Student: The target is a LexA repressor DNA-binding domain-containing protein from Lederbergia galactosidilytica, and the sequence may be just one domain of it.

Target: MNRSNQGAFKTRNLSWRQKEIILAIKEYVEDNGYPPSYRELTNLVGLKSVSTLAGHLDRLKAKGYVSFMPGLPRTLSLNKEINVE

Starting minibinder, 73 residues: PPSALEIIRQQRAQLERLEQRIVAEFEQKIAQLRARGASPEEIARIEAQANRELNIVENKIDALLELEDEVQQ

Structure prediction before any mutation:
């Protein structure tokens, strides 16, 4: 049975900013061996406010693309089987 | 009077509630279609329509997040 009951028909498409965020996390981890802090990620994607980045990360988490421990630094992780097209 | 940031955040909250309503309405419609024995093709068409509407709302929410970033300095 397909995973139809995980938000059913809700799209998993990402905005251009959200794609940029995921790629930045992936590249940072590849380069450093650990995930970026929120401040580092904010700067990497050209946002001015950590609050804006947090908003995007909340939406990415709701879509199933990322996981993190609220309030804990460097706990961002990309969920497996992510297709960023 | 509310600040520009407050207005933008209120608009985004309204869109997020709209998003939740769209999901609920289409889930109910699809459940009703399945109960009536609708074809897989008919269900897929309705799912595609829902995804188009949700993508439009998603893009507006994203645009408001970008605007919030600009006005926060």
């Amino acid at each position: 049975m397909n995973r139809s009951n995980q938000g059913a028909f809700k799209t998993r498409n990402l905005s251009w900013r959200q794609k940029e965020i995921i790629l930045a996390i992936k590249e940072y981890v590849e380069d450093n061996g650990y995930p970026p802090s929120y401040r580092e990620l904010t700067n990497l994607v050209g946002l001015k406010s950590v609050s804006t980045l947090a908003g995007h990360l909340d939406r990415l988490k709701a879509k199933g693309y990322v996981s993190f421990m609220p309030g804990l630094p460097r706990t961002l992780s990309l969920n497996k089987e992510i297709n960023v097209e | 009077p509310p600040s520009a940031l407050e207005i933008i955040r209120q608009q985004r909250a309204q869109l997020e509630r709209l998003e939740q309503r769209i999901v609920a309405e289409f889930e109910q419609k699809i459940a009703q279609l399945r109960a009536r024995g609708a074809s897989p093709e008919e269900i897929a068409r309705i799912e595609a329509q829902a995804n188009r509407e949700l993508n439009i709302v998603e893009n507006k929410i994203d645009a408001l997040l970008e605007l919030e970033d600009e006005v926060q300095q």

What is the site like?

Tutor: It combines a loop near the target's N-terminus, including Phe9, with helical residues such as Arg17, His56 and Arg59, and another loop around Lys48. It is rich in positive charge, and the binder meets it with two helices. Every structure and binding effect here is a computed prediction, not a measurement.

Student: With the starting design as the baseline, what does E16Q+F26L do?

Tutor: It is predicted to be damaging. On the binder's first helix, Glu16 forms a salt bridge with target Arg59, and Phe26 rests against target Phe9. Neutral Gln16 and the smaller Leu26 only graze those partners, and binder Glu27, Ile30 and Ala50 lose hold of Phe9 too. Either mutation could be responsible.

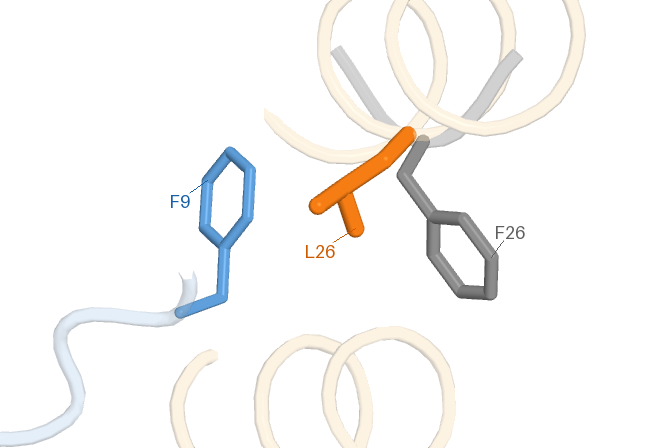
F26L beside target Phe9, with the old binder laid onto the new pose, the old side chain gray, the new one orange and target residues blue. Only one of the repeated predictions is pictured each time, with dashes for its possible hydrogen bonds; the text follows the consensus of the predictions, so the two can differ.

Student: How does E19S+L65A fare?

Tutor: The variant is far less likely to bind, by the model, and has no reliable placement. In the baseline, Glu19 pairs with target Arg59, while Leu65 on the second helix lies against target Gly55 and His56. Serine gives up the charge and alanine most of the nonpolar bulk, both plausible costs.

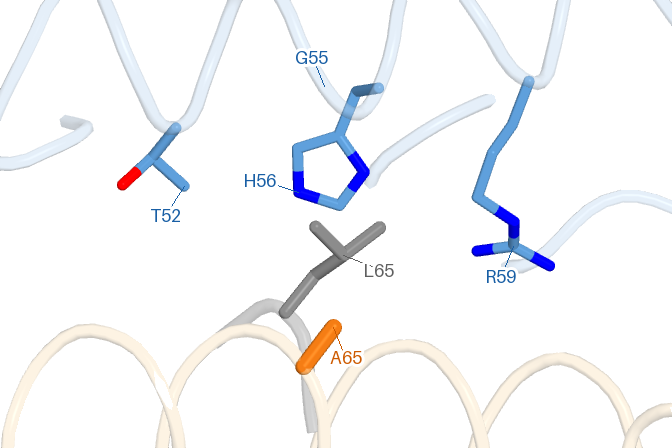
L65A near target Thr52, Gly55, His56 and Arg59.

Student: And E58K+L65N+E66A+D69Y?

Tutor: These are predicted to be severely damaging, leaving no trustworthy pose. In the baseline, Glu58 pairs with target Arg59 and Lys63, Glu66 pairs with target Arg17, and Asp69 hydrogen-bonds to target Thr52 and the backbone of Lys48 and Ser49. Removing these acids and adding a lysine probably suits a positive surface badly, though the now polar position 65 may share the blame.

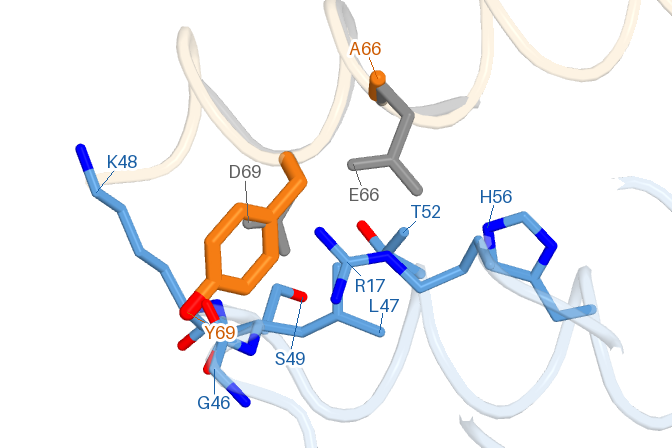
D69Y and E66A near target Arg17, Lys48, Ser49, Thr52 and His56, with the variant laid onto the earlier pose.

Student: What about E16D+E27N?

Tutor: By the model, this design is less likely to bind. Asp16 keeps the salt bridge to target Arg59. Asn27 still touches target Phe9, adding a hydrogen bond to its backbone and contact with Ala8. These contacts don't account for the decline.

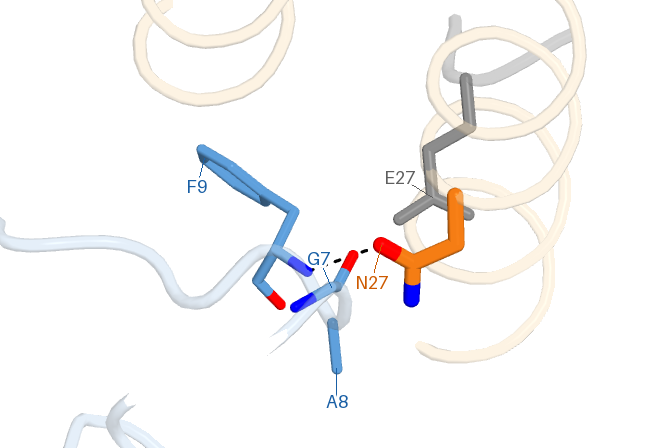
E27N near target Gly7, Ala8 and Phe9.

Student: What if the pair is E16D+F26M?

Tutor: That is predicted to be very damaging, and the binder's position becomes uncertain. Asp16 can reach target Arg59, as the previous trial shows, so replacing the aromatic ring against target Phe9 with flexible methionine is a suspect. Both variants with Asp16 fall behind, however, so it may contribute.

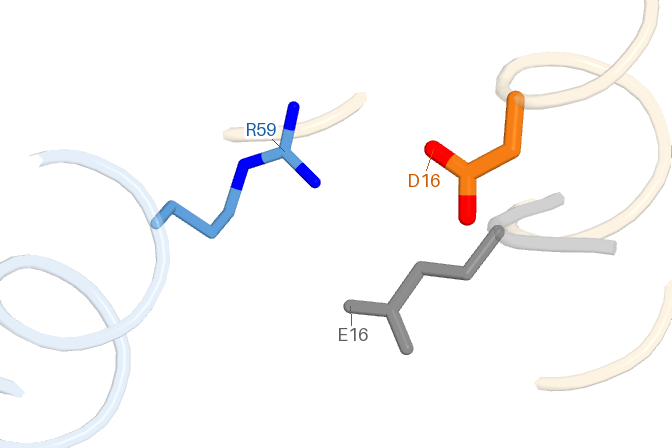
E16D near target Arg59.

Student: What happens with L54F+E70D?

Tutor: The result is much less likely to bind, by the model. Leu54 on the second helix touches target Phe9, whereas Phe54 lies against target Arg12 instead. Asp70 preserves Glu70's salt bridge with target Lys48. The larger ring may fit the N-terminal loop poorly, but its effect isn't isolated.

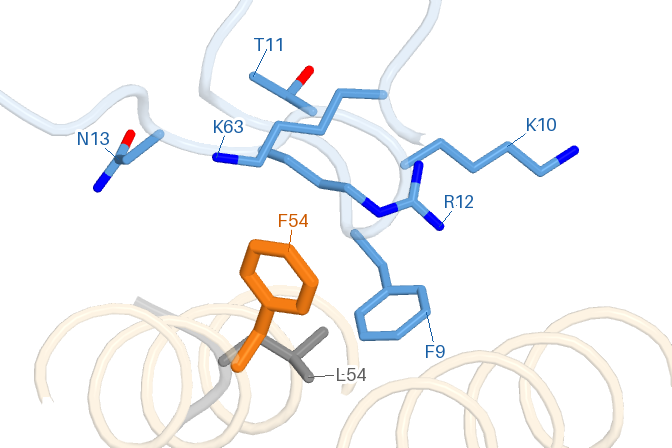
L54F near target Phe9, Thr11, Arg12 and Asn13.

Student: How about E19D+E27K?

Tutor: This pair is predicted to be advantageous and becomes the baseline. Glu19 pairs only with target Arg59, but Asp19 engages target Arg12 as well. Lys27 stays on target Phe9 and also touches Ala8, while binder Glu58 stops packing against target Lys63. The shorter acid may sit better between the arginines, although lysine's long nonpolar stem could help too.

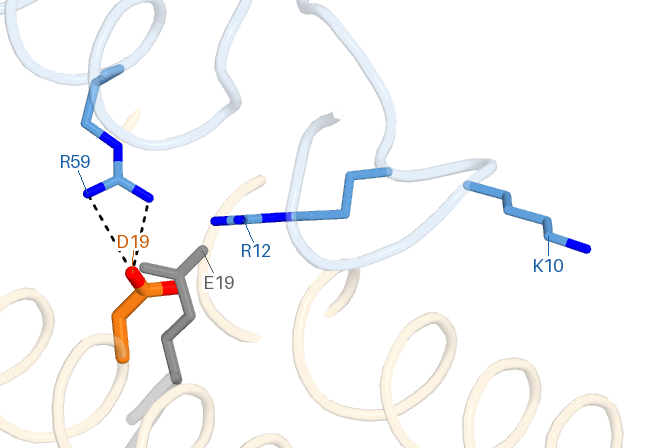
E19D near target Lys10, Arg12 and Arg59.

Student: What does N59H+L65Y give?

Tutor: A design far less likely to bind, by the model, with no dependable pose. Binder Asn59 only brushes target Asn13, whereas Leu65 sits directly on target Gly55 and His56. Glycine lets a neighbouring side chain come close to the helix backbone, and tyrosine may be too bulky for that space. His59 can't be cleared, though.

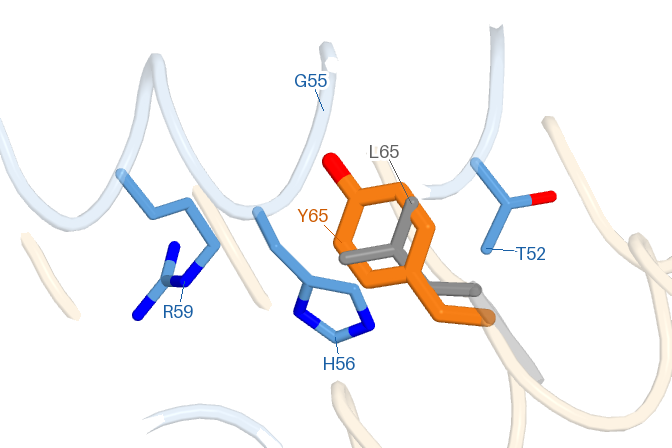
L65Y near target Thr52, Gly55, His56 and Arg59.

Student: And the trial of N51E+E58D?

Tutor: The prediction is that it is advantageous, so both mutations join the baseline. On the second helix, Glu51 keeps Asn51's packing against target Phe9 and Thr11, but hydrogen-bonds to the backbone of Lys10 rather than to Thr11. Asp58 retains salt bridges to target Arg12 and Arg59, and packs against Lys63 instead of pairing with it. Binder Ile30 and Glu47 lose contact with Phe9. The added negative charge may suit this site, but the contacts offer no clear explanation.

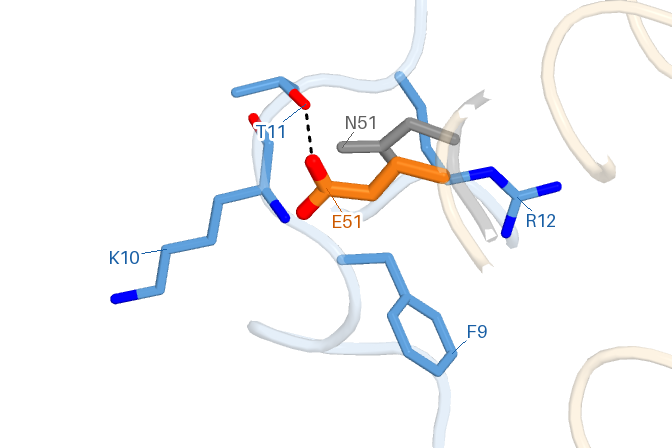
N51E near target Phe9, Lys10, Thr11 and Arg12.

Student: What comes of I61V+L65M?

Tutor: It is predicted to be strongly damaging. Val61 still touches target Arg59, and Met65 keeps leucine's partners, target Gly55, His56 and Arg59. The changes lie elsewhere: binder Asp19 loses its salt bridge to Arg59, Glu66 its hydrogen bond to His56, and Asp62 its salt bridge to target Lys63. Binder Asp58 gains a bridge to Lys63, and Asp62 a bond to target Ser15. Perhaps the smaller valine supports Arg59 less well.

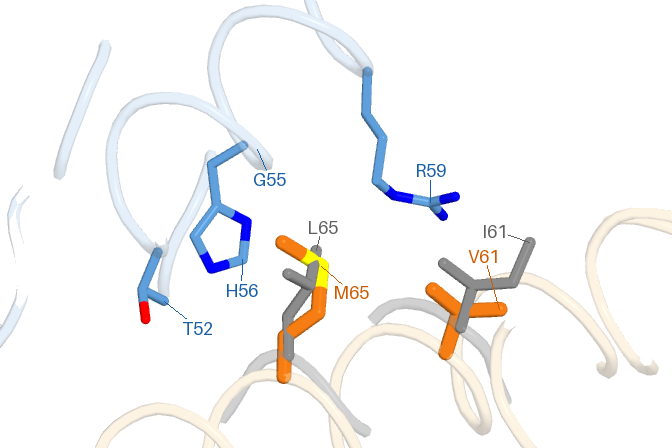
L65M and I61V near target Thr52, Gly55, His56 and Arg59.

Student: What about R12I+E51Q+I61L+L65M?

Tutor: This variant is more likely to bind, by the model, and takes over as the baseline. Gln51 trades Glu51's contacts for hydrogen bonds to the backbone of target Thr11 and Asn13, which suits an amide able to both donate and accept. Leu61 lies on target Arg59, and Met65 on Gly55 and His56. Binder Asp58 gains a salt bridge to target Lys63, and Asp62 a bond to target Ser15. Binder position 12 makes no lasting contact either way, although losing its positive charge could help. Met65 is evidently acceptable in this setting, but no single mutation can claim the gain.

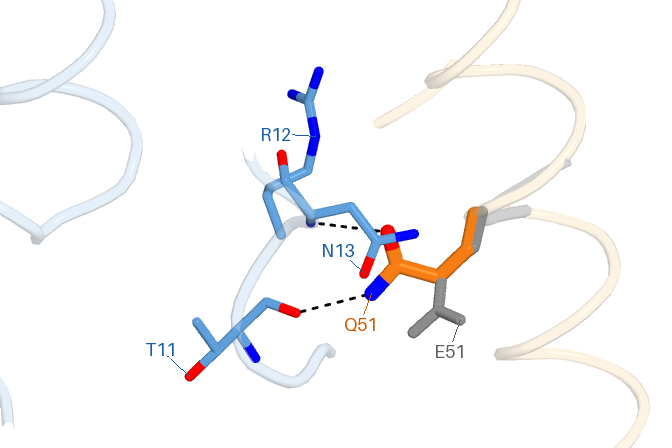
E51Q near target Thr11, Arg12 and Asn13, with the old binder laid onto the new pose.

Student: How does Q28A+N55R turn out?

Tutor: Highly damaging, according to the prediction. Binder Asn55 packs against target Asn13 and hydrogen-bonds to it, while Arg55 finds no steady partner and brings positive charge toward a positive surface. Position 28 makes no stable contact before or after, so N55R is the likelier cause.

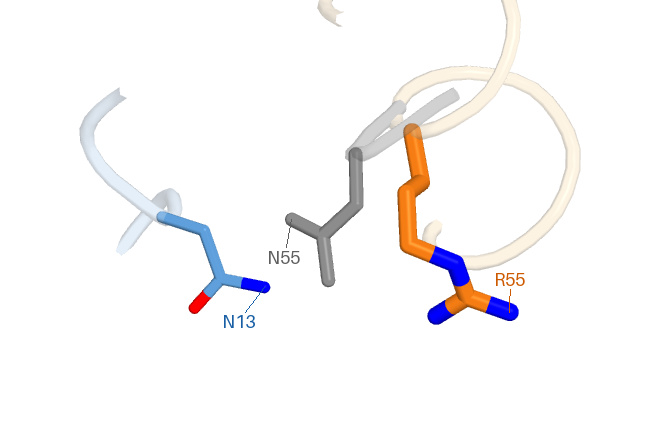
N55R near target Asn13.

Student: And R17A+Q28A?

Tutor: That is predicted to be tolerated, with about the same outcome, and the baseline stays. Neither binder Arg17 nor Gln28 holds on to the target, and nor do the alanines. This strengthens the case against Arg55 in the previous trial.

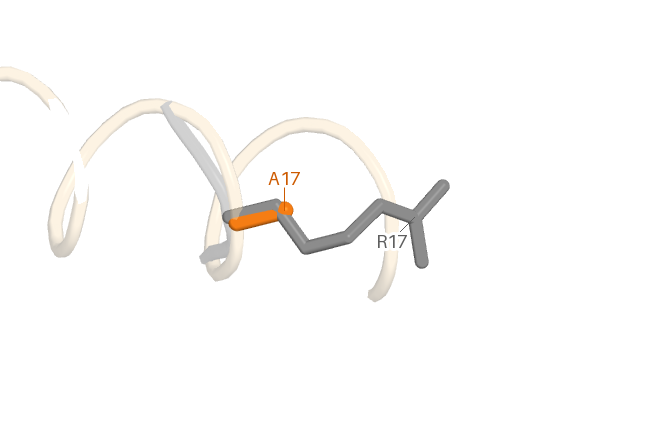
Binder mutation R17A, with no target residue close enough to draw.

Student: What does Q51N+M65L do?

Tutor: Restoring these starting residues makes the design less likely to bind, by the model. The shorter Asn51 loses glutamine's bonds to the backbone of target Thr11 and Asn13. Leu65 keeps target Gly55 and His56 and adds Arg59. Elsewhere, binder Asn55, Asp58 and Asp62 lose bonds to target Asn13, Lys63 and Ser15, respectively, despite new contacts from binder Arg9 and Glu16. Glutamine's reach probably helps here, though methionine may matter as well.

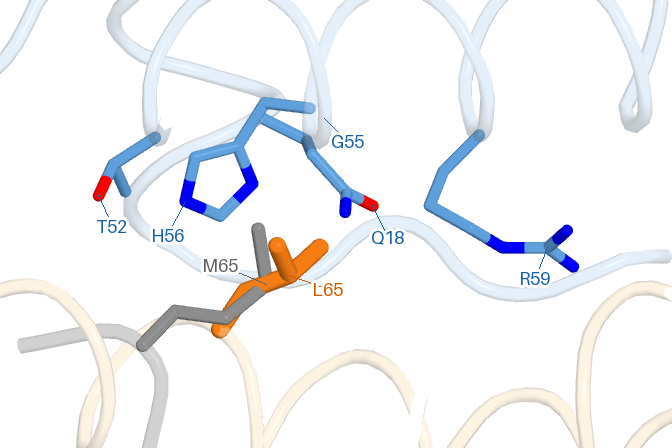
M65L near target Thr52, Gly55, His56 and Arg59.

Student: What about Q51S+D58T+D69T+Q72H?

Tutor: The set is predicted to be severely damaging, and no convincing pose emerges. Serine shortens the side chain that reaches the target's N-terminal loop. The threonines remove the charge facing target Arg12, Arg59 and Lys63, and the carboxylate at the Lys48 loop. Histidine replaces Gln72, which sits in the binder's tail and hydrogen-bonds to target Ser49, Ser51 and Thr52. Any of these losses could matter.

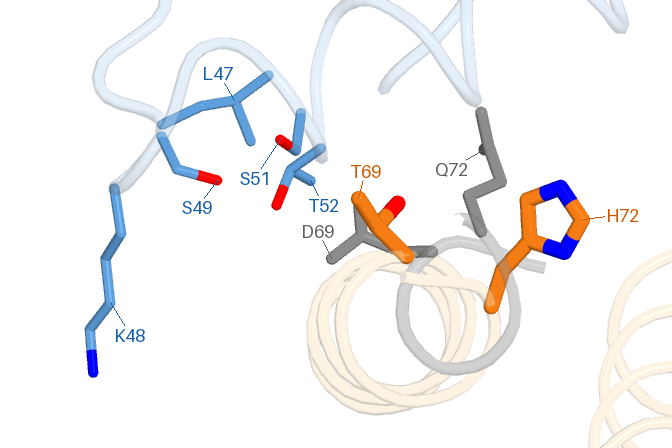
D69T and Q72H near target Leu47, Lys48, Ser49, Ser51 and Thr52.

Student: How does M65L+D69P compare?

Tutor: By the model, it is much less likely to bind. Leu65 still covers target Gly55 and His56, and adds a backbone hydrogen bond to Thr52. Pro69 merely touches target Ser49, losing aspartate's bonds to Thr52 and the loop backbone, and binder Gln72 lets go of Ser51 and Thr52. Proline lacks the carboxylate and tends to disrupt helices, so it is the likelier culprit, given that leucine serves at 65 in earlier baselines.

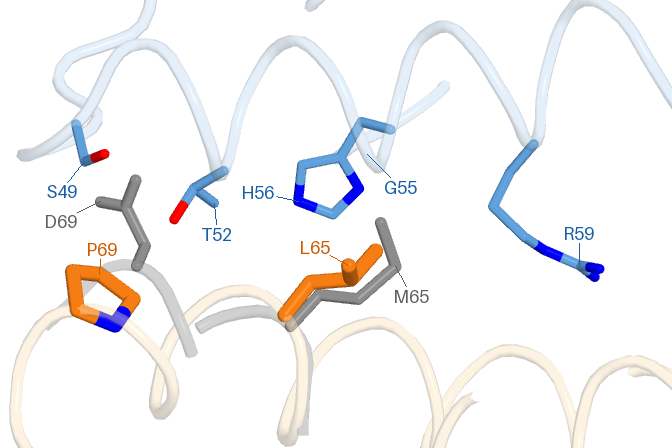
D69P and M65L near target Ser49, Thr52, Gly55 and His56, with the old binder laid onto the new pose.

Student: And E47R+Q72A?

Tutor: A very damaging pair, in the prediction, with no reliable placement. Alanine cannot make Gln72's hydrogen bonds to target Ser49, Ser51 and Thr52. Binder Glu47 only skims target Ala8 and Phe9, but reversing its charge near a positive target might also hurt.

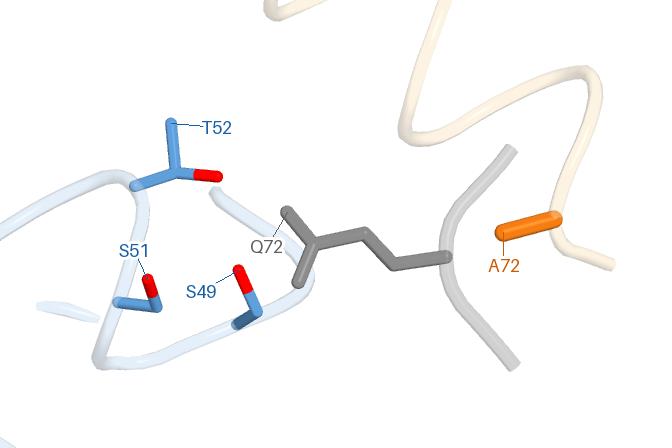
Q72A near target Ser49, Ser51 and Thr52.

Student: Which design is best overall?

Tutor: The baseline reached with R12I+E51Q+I61L+L65M. Relative to the start, it carries R12I+E19D+E27K+N51Q+E58D+I61L+L65M. It is far more likely to bind, by the model, and its predicted interface is confident.

Final design: PPSALEIIRQQIAQLERLDQRIVAEFKQKIAQLRARGASPEEIARIEAQAQRELNIVDNKLDALMELEDEVQQ

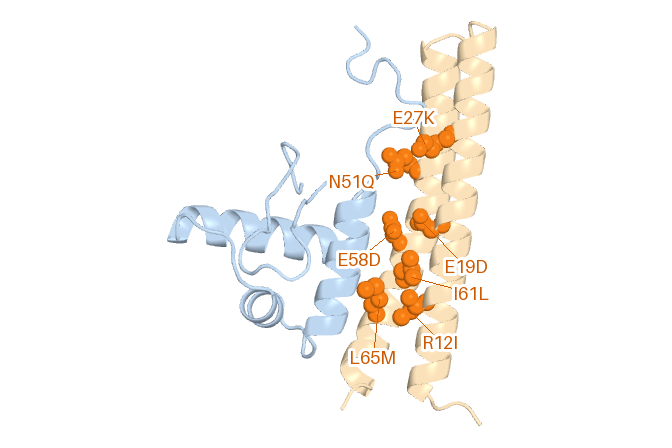
The whole final complex, with the target pale blue, the binder pale orange and side chains that differ from the start as orange spheres.

Student: So what does this target want from a binder?

Tutor: The predictions favor acids facing its positive residues: Asp19 and Asp58 toward target Arg12 and Arg59, Glu66 toward target Arg17, and Glu70 toward target Lys48. They favor hydrogen bonds from Gln51 and Asn55 to the target's N-terminal loop, from Asp62 to target Ser15, and from Asp69 and Gln72 around target Ser49 and Thr52. For packing, they favor Leu61 on target Arg59, Met65 on target Gly55 and His56, and Lys27, Ala50 and Leu54 around target Phe9.

Most mutations come in groups, so the warnings are inferences. Avoid positive charge at binder positions 47, 55 and 58, aromatic bulk at 54 or 65, and small side chains at 61 or 65. Be wary of replacing Glu16, Phe26, Asp69 or Gln72. Binder positions 17 and 28, by contrast, are predicted to tolerate alanine.